The binder, an antibody Fv, covered a helix and the neighbouring edge of a β-sheet on the acetolactate synthase small subunit from Pyrobaculum. The helix offered lysines and some greasy surface, while the strand offered backbone groups for hydrogen bonding. All structures and changes in binding described here were computed, and none was measured.

Target: MWRISAILPKSLDGLGRLVAITRRAKVEVLKMTVTTNDMRTYNVVLEIRGEPDEVNWLVAKLDKLPEILSIEQINIGP

Starting design: VH: QVHLVQSGSELKKPGASVKVSCKASGYTLTGNDMKWVRQAPGQGLEWMGWIDPDDGETAYAQGFTGRFVFSLDTSVDTAFLEISSLKTEDTGIYYCATSPYGLSEEPGRPGTYINVWGRGTLVTVSS VL: QSVLTQPPSASGTPGQSVNISCSGSSSDIRDRAVYWYQQLPGTAPKLLIYRNNRRPSGVPDRFSGSKSDTSASLAISGLRSEDEADYYCATTDYITMVSLFGGGTKLTVL

Structure prediction before any mutation:
């Protein structure tokens, strides 16, 4: 299992693009959390199950989005 | 290990064409853009643009929208830069670069952000 | 107009700290991820800082990044002679999806 953490501007359009790309990935989304602590950005946390290559593909496609200010992936075990 | 192996130096006359190759090894190109950067002699770095290996989508920076063409052959994990109608001001070092992610193998550890550059291909255009 | 401005040169002595600035509009700095690259003489560039303040594996923690609305800064502490290089900031143009480099800063270690 993997945790992908992304920071983007507080915008539903940007969040919509993130979801659209995630929908294209061959992964199982187990949890999606969207929070804002600074009222300027969304912190989006995805917990997913998938093959390593598919997880890497998803991270690479999200990293391409111009509104993504930060992205990180963490192995969280089984 | 992730490497980008670029083709060797080129000496060309004005009006000729050149095709620089950039072969990826240690990963596949799928998902990761290949970016191209020019450095004229004694000058700074200049982003030229990128190509997406999944759909062939390209973007070219201003000044690179004419004679410069990015392409891919994903069957051999190789990206290409073709420059047509060469001018003397095209002289410089051309780099390819990509940023594949290194996935963490251990629970609780973050994955690695990897940035890889080729060594550069010197293209010299002189009459 | 998308322009990232860096001082053309900087200097320090071994053991000191130095900051290299990168100035731009709020849309170029505040609203985009900032990257920093090192280019040692005669070599390809190397990524030092990604996404404003993160270090890739293998980059020592004496390199750090920070930013405000219109300026980014690369801080180098504990200067060493091998830090003598050109340093570039970069961001991605939101419209064209293409990165933009600053003009570069030549760091001399005296």
């Amino acid at each position: 299992m993997w945790r992908i953490s992304a920071i983007l501007p507080k915008s539903l359009d940007g969040l919509g693009r993130l979801v659209a790309i995630t929908r294209r990935a061959k992964v199982e989304v187990l949890k999606m959390t969207v929070t804002t602590n600074d009222m300027r950005t969304y912190n989006v946390v995805l917990e997913i199950r998938g093959e390593p290559d598919e997880v890497n593909w998803l991270v690479a496609k999200l990293d391409k989005l111009p509104e993504i200010l930060s992205i990180e992936q963490i192995n969280i075990g089984p | 290990q992730v490497h980008l192996v670029q083709s060797g130096s080129e000496l060309k006359k004005p009006g000729a064409s050149v095709k620089v190759s950039c072969k990826a090894s240690g990963y596949t190109l799928t998902g990761n853009d290949m970016k191209w950067v020019r450095q004229a002699p004694g000058q700074g770095l200049e982003w030229m643009g990128w190509i997406d290996p999944d759909d062939g989508e390209t973007a070219y920076a201003q000044g690179f929208t004419g004679r410069f063409v990015f392409s891919l052959d994903t069957s051999v994990d190789t990206a290409f830069l073709e420059i047509s109608s060469l001018k003397t001001e095209d002289t410089g070092i051309y780099y390819c670069a990509t940023s594949p992610y290194g996935l963490s193998e251990e629970p609780g550890r973050p994955g690695t952000y990897i940035n890889v550059w080729g060594r550069g291909t010197l293209v010299t255009v002189s009459s | 107009q998308s322009v990232l401005t860096q001082p053309p040169s900087a200097s320090g002595t071994p053991g000191q700290s130095v900051n290299i600035s990168c100035s731009g509009s709020s849309s170029d700095i505040r609203d985009r991820a900032v990257y920093w690259y090192q280019q040692l003489p005669g070599t390809a560039p190397k990524l030092l800082i990604y996404r404003n303040n993160r270090r890739p594996s293998g980059v020592p923690d004496r390199f750090s990044g920070s930013k405000s609305d219109t300026s980014a800064s690369l801080a180098i502490s504990g200067l060493r002679s091998e830090d003598e290089a050109d340093y570039y900031c970069a961001t991605t143009d939101y419209i064209t999806m293409v990165s933009l480099f600053g003009g570069g800063t030549k760091l001399t270690v005296l």

Numbering runs sequentially along each chain, without an antibody scheme. Binder residues carry VH or VL, and all others belong to the target.

The first mutant had valine in place of VH Gly31 and leucine in place of VL Arg51. Its predicted grip was looser than that of the starting design, the initial working design. No reliable binding mode emerged. The glycine had only grazed the helix, but the arginine had formed a salt bridge with Asp63, which leucine cannot do.

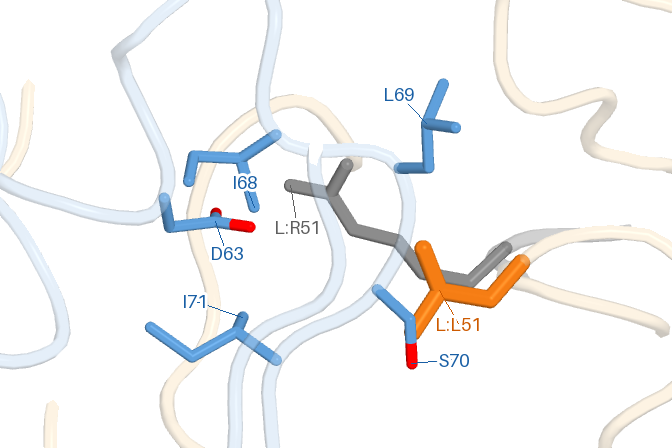
Leucine in place of VL Arg51 near Asp63 and Ser70, with the old side chain gray, the new one orange and target residues blue. Here and below, any dashes link polar atoms that lie close in one sampled model; the discussion ignores those that don't recur across predictions.

With asparagine in place of VH Asp54 and aspartate in place of VH Gly111, the next mutant performed worse in prediction. Its placement was uncertain. Asparagine gave up the charge that had paired with Lys61, and aspartate may have crowded the backbone hydrogen bonding between VH Gly111 and Gln73.

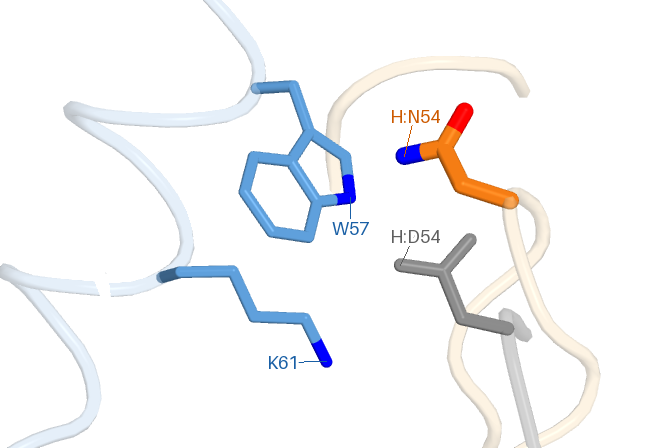
Asparagine in place of VH Asp54, with Trp57 and Lys61.

The binder was then given serine in place of VH Leu103 and tryptophan in place of VH Arg109, and predicted affinity fell. The arginine had been peripheral, whereas the leucine had nestled among Trp2, Pro52, Asn56 and Gln73. With no dependable structure, I could only suspect that small, polar serine left this patch uncovered.

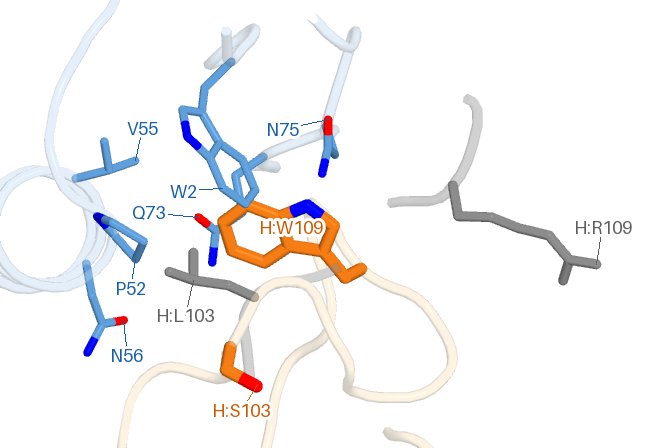
Serine in place of VH Leu103 and tryptophan in place of VH Arg109, with Trp2, Pro52 and Asn75.

Threonine in place of VH Pro107, methionine in place of VL Arg32, leucine in place of VL Ala33 and isoleucine in place of VL Met97 together hurt predicted binding. The proline had rested on Gly77 and the original methionine on Lys64 and Pro66, while the others had skimmed Leu69. The new complex was too uncertain to assign blame.

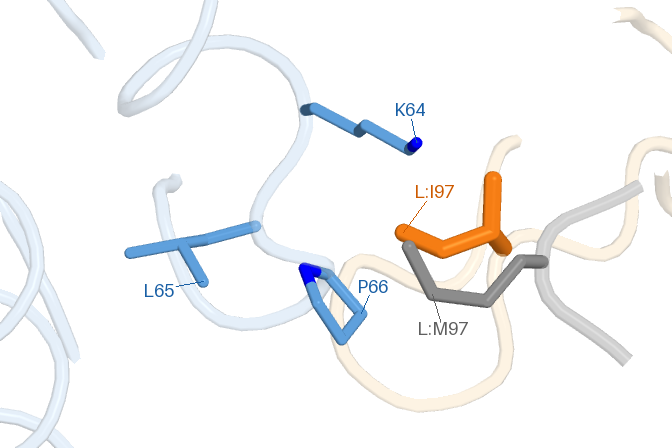
Isoleucine in place of VL Met97, with Lys64 and Pro66.

Introducing lysine in place of VH Gly102, tyrosine in place of VL Asp31 and alanine in place of VL Tyr94 improved predicted affinity. The new tyrosine lay against Pro9, a plausible gain because aromatic rings stack well on proline, while the lysine only brushed Asn56. Alanine kept the Pro66 contact but gave up Glu67 and a hydrogen bond to Arg17. Elsewhere, the VH Gly31 backbone bonded to Lys61, and VH Tyr101 lost its hydrogen bond to Asp63. All three mutations entered the working design, their separate contributions unknown.

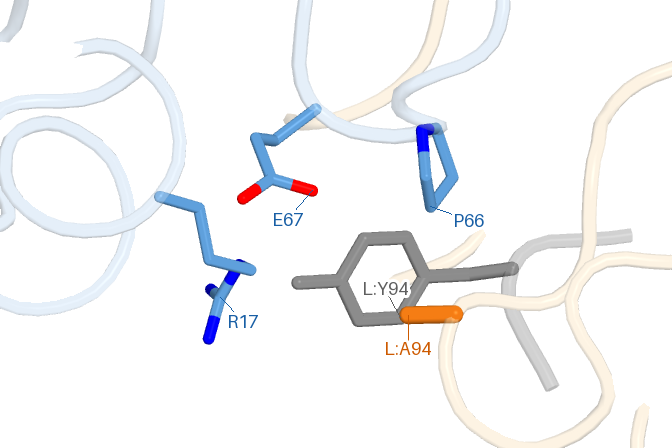
Alanine in place of VL Tyr94, with Arg17, Pro66 and Glu67.

Phenylalanine in place of VH Asn32 with tyrosine in place of VL Asp93 was predicted to be very detrimental. The asparagine had hardly reached Ala60 and the aspartate had no consistent partner, so lost contacts did not explain it. The mutant could not be placed reliably, perhaps because the large rings disturbed the loops.

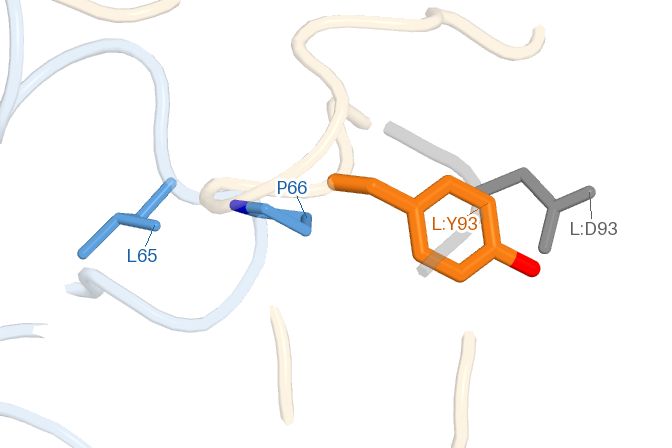
Tyrosine in place of VL Asp93, with Leu65 and Pro66.

Threonine in place of VH Tyr101, tyrosine in place of VH Leu103 and glycine in place of VH Pro107 greatly loosened the predicted grip. No trustworthy complex resulted. Threonine was probably too short to cover Val59 as the ring had, tyrosine may have overfilled the leucine's site, and glycine could have slackened the loop.

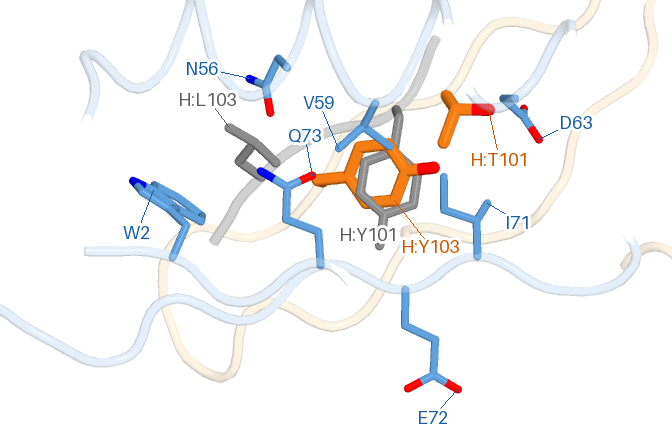
Threonine in place of VH Tyr101 and tyrosine in place of VH Leu103, with Trp2, Asn56 and Val59.

A mutant with aspartate in place of VH Asn32, leucine in place of VH Asp54 and histidine in place of VL Tyr31 fared worse in prediction. The new aspartate paired with Lys64, but leucine traded bonds to Trp57 and Lys61 for nonpolar contact with Trp57, and histidine left Pro9. VH Asp33 and VH Trp50 stopped pressing against Lys64, and VH Lys35 came near its like charge. New salt bridges, including VH Asp52 to Arg24, apparently did not compensate.

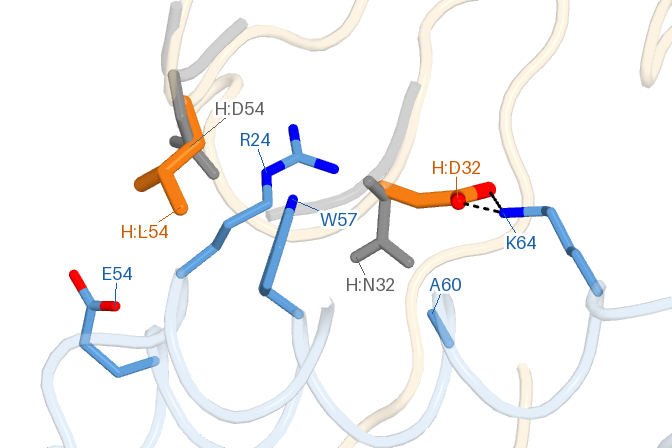
Leucine in place of VH Asp54 and aspartate in place of VH Asn32, with Trp57, Ala60 and Lys64.

Next came glycine in place of VH Asp33, glutamate in place of VH Asp54, proline in place of VH Glu105 and threonine in place of VH Gly111. Predicted affinity fell steeply, leaving the binding mode unresolved. Glycine removed a salt bridge to Lys64, and glutamate lengthened a partner of Lys61. The other mutations touched backbone links to Asn75 and Gln73, where proline's missing amide hydrogen or threonine's branching could have interfered.

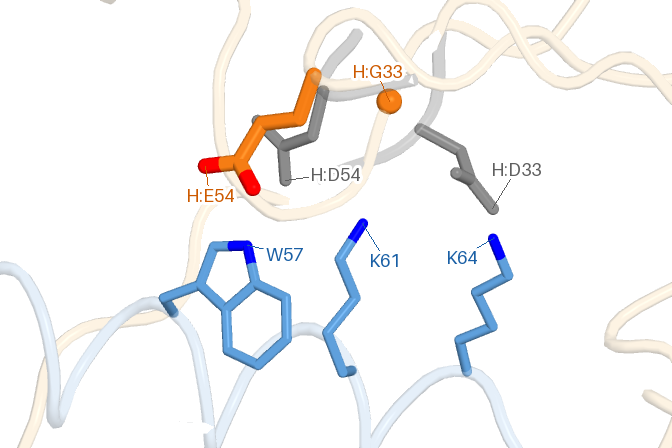
Glutamate in place of VH Asp54 and glycine in place of VH Asp33, with Trp57, Lys61 and Lys64.

Glutamine in place of VH Pro100 and tyrosine in place of VL Arg51 helped predicted binding. The arginine had bonded to Asp63 and the Ile68 backbone while touching Ser70. Tyrosine held Asp63 through a hydrogen bond and spread its ring across Leu69, Ser70 and Ile71. That made it the likelier contributor, although glutamine, which like the proline had no lasting target contact, could have reshaped the loop. Both were kept.

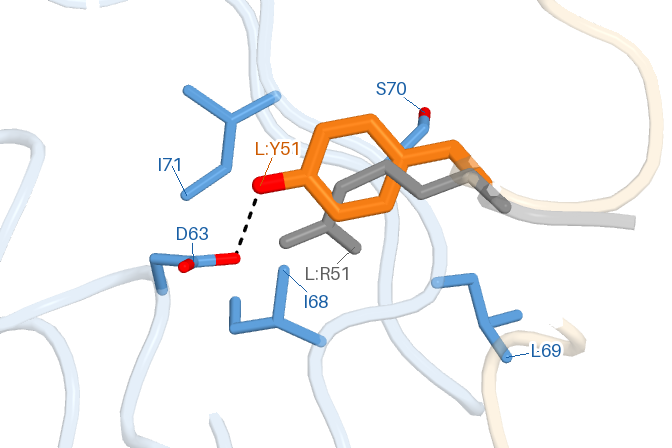
Tyrosine in place of VL Arg51, with Asp63, Leu69, Ser70 and Ile71.

Histidine in place of VH Asp52, aspartate in place of VL Tyr51 and tryptophan in place of VL Thr92 severely compromised predicted affinity. Without a credible structure, there were several suspects. Histidine removed the charge bridging Lys61 and Lys64, aspartate would have faced the like charge of Asp63, and tryptophan added bulk where threonine already met Pro66.

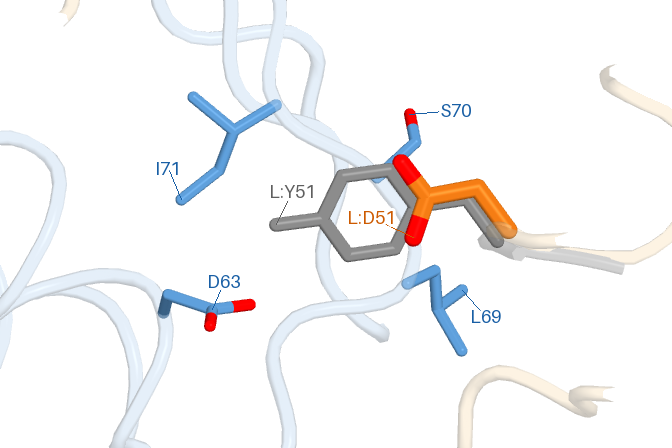
Aspartate in place of VL Tyr51, with Asp63, Ser70 and Ile71.

Leucine in place of VH Gly31, glutamate in place of VH Asp33 and aspartate in place of VH Pro107 were, by prediction, highly detrimental. The orientation became uncertain. Glutamate preserved the charge facing Lys64 but changed its reach, leucine added bulk close to the helix, and aspartate replaced the ring lying against Gly77.

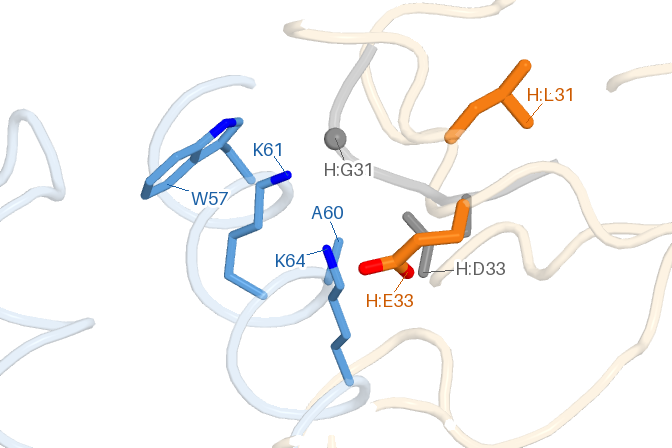
Glutamate in place of VH Asp33 and leucine in place of VH Gly31, with Trp57, Lys61 and Lys64.

The binder next received aspartate in place of VH Asn32, glycine in place of VH Leu103 and asparagine in place of VH Arg109, and its modelled grip weakened sharply. The aspartate and asparagine remained marginal contacts, but glycine abandoned the whole patch around Trp2, Pro52 and Val55, probably the main cost. VL Thr92 also left Pro66, and VL Asp69 lost a salt bridge to Arg40.

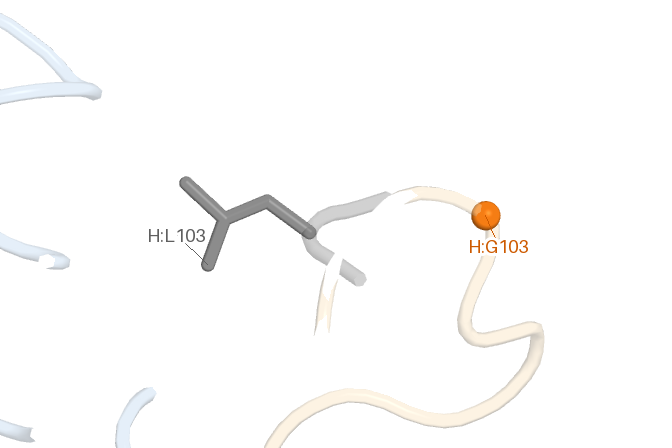
Glycine in place of VH Leu103, with no target residue near enough to be drawn.

The mutant with tyrosine in place of VH Asp52, methionine in place of VH Arg109, leucine in place of VH Pro110 and serine in place of VL Arg30 performed far worse in prediction. It had no convincing placement. Serine removed a like charge beside Arg40, but any relief was perhaps outweighed by losing the aspartate's bridges to Lys61 and Lys64 or the proline's fit against Glu72.

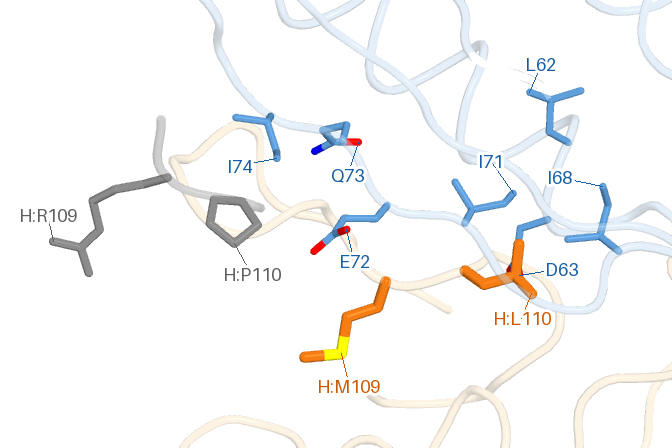
Leucine in place of VH Pro110 and methionine in place of VH Arg109, with Glu72, Gln73 and Ile74.

With isoleucine in place of VH Asn32, asparagine in place of VH Asp33, tyrosine in place of VH Asp54 and phenylalanine in place of VL Tyr51, computed affinity dropped heavily. Charges facing Lys61 and Lys64 disappeared along with the hydroxyl that had bonded to Asp63. The resulting complex was too doubtful to separate these losses.

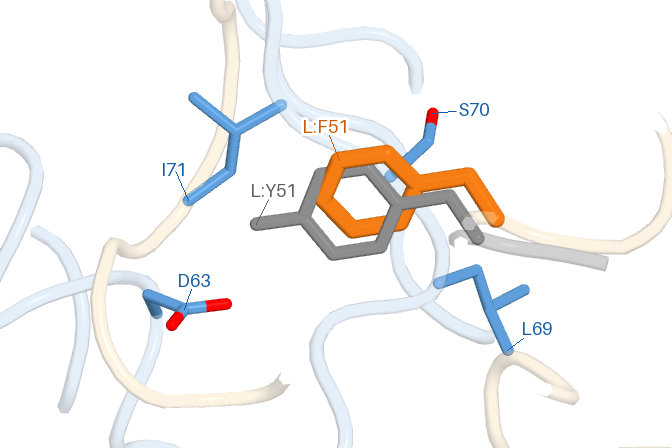
Phenylalanine in place of VL Tyr51, with Asp63, Ser70 and Ile71.

Isoleucine in place of VH Asn32, valine in place of VH Pro110, valine in place of VH Tyr113 and arginine in place of VL Ala33 were together about neutral for predicted binding. Arginine added a salt bridge to Asp63 and hydrogen bonds to the backbone of Asp63, Leu65 and Ile68. Isoleucine settled on Ala60, and VH Val110 reached Ile74. Against this, VH Tyr101 left Gln73 as it shifted toward the helix, and VL Arg32 left Pro66. The richer contacts brought no clear gain, and the working design stood.

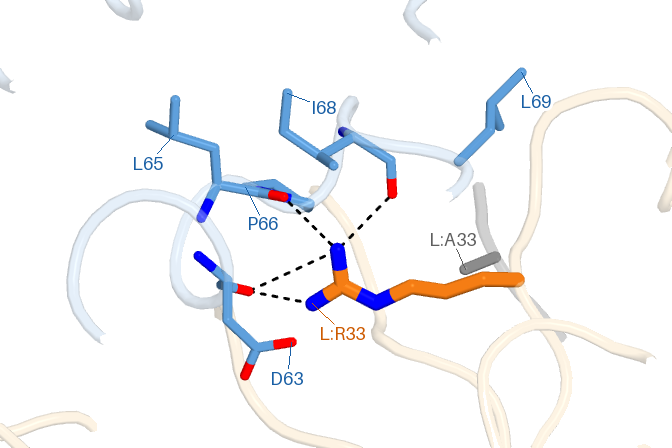
Arginine in place of VL Ala33, with Asp63, Leu65 and Ile68.

Serine in place of VH Glu105 and glutamate in place of VH Gly108 badly compromised predicted affinity. Both original residues had bonded to Asn75 through their backbones, and the mutant lacked a well-defined binding mode. Replacing glycine may have strained the loop, though the contacts did not establish a cause.

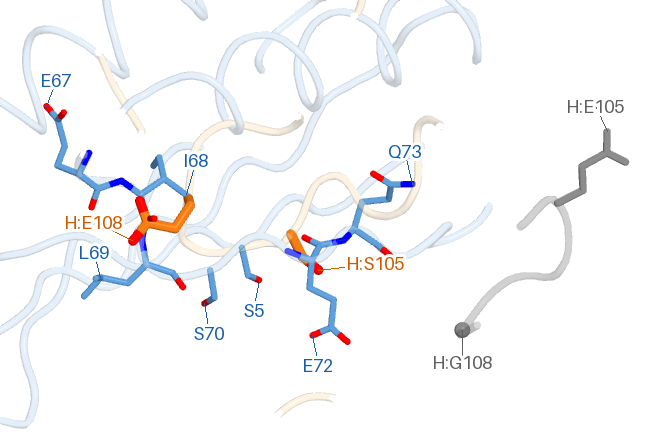
Glutamate in place of VH Gly108 and serine in place of VH Glu105, with Ser70, Glu72 and Gln73.

Serine in place of VH Glu105 and glutamate in place of VH Gly108 returned, joined by phenylalanine in place of VH Tyr101 and leucine in place of VH Tyr113. This combination was predicted to benefit binding, and it became the working design. Both backbone bonds to Asn75 survived. Phenylalanine stayed on Val59 and exchanged Gln73 for Asp63, leucine made no persistent target contact, and VL Tyr51 lost touch with Leu69. One or both tyrosine replacements apparently let the loop accommodate the other mutations, but the contacts did not show how.

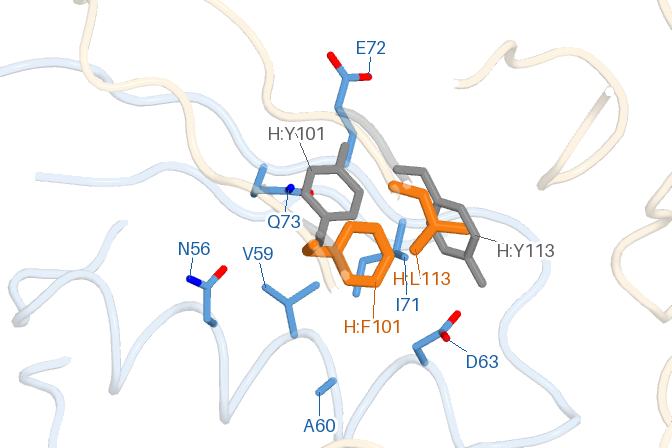
Phenylalanine in place of VH Tyr101 and leucine in place of VH Tyr113, with Val59, Asp63 and Gln73.

That mutant was the best overall, with a confidently modelled interface and far better predicted binding than the start.

Final design: VH: QVHLVQSGSELKKPGASVKVSCKASGYTLTGNDMKWVRQAPGQGLEWMGWIDPDDGETAYAQGFTGRFVFSLDTSVDTAFLEISSLKTEDTGIYYCATSQFKLSSEPERPGTLINVWGRGTLVTVSS VL: QSVLTQPPSASGTPGQSVNISCSGSSSDIRYRAVYWYQQLPGTAPKLLIYYNNRRPSGVPDRFSGSKSDTSASLAISGLRSEDEADYYCATTDAITMVSLFGGGTKLTVL

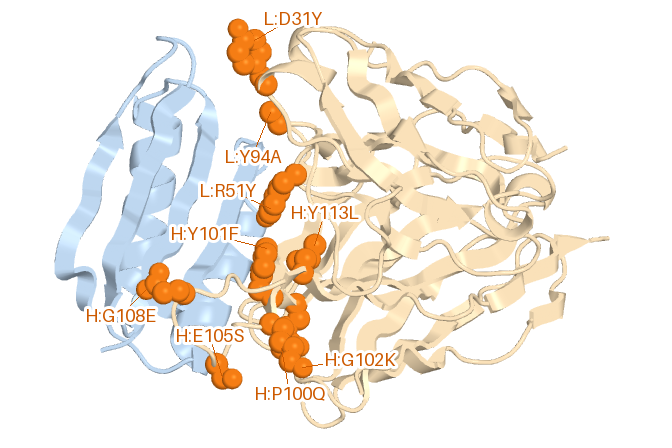
The final complex, with the target pale blue, the binder pale orange and side chains differing from the start as orange spheres.

Since every mutant combined mutations, the lessons for individual positions remained inferences. The predictions favored an acidic cluster facing Lys61 and Lys64, made of aspartates at VH 33, 52 and 54 and glutamate at VH 57, with VH Trp50 against Lys64. They favored leucine at VH 103 for the Trp2, Pro52 and Val55 patch, and an aromatic ring at VH 101 over Val59. Tyrosine suited VL 51, where it could both bond to Asp63 and cover the strand, and VL 31, beside Pro9. CDR-H3 did best with its backbone bonds to Gln73 and Asn75 intact, VH Gly111 included.

The predictions argued against neutralizing or lengthening those aspartates, resizing VH Leu103, putting an acid opposite Asp63, or adding bulk at VH Gly31. They also favored judging CDR-H3 mutations in combination, since the same pair appeared in both a steep predicted loss and the best design.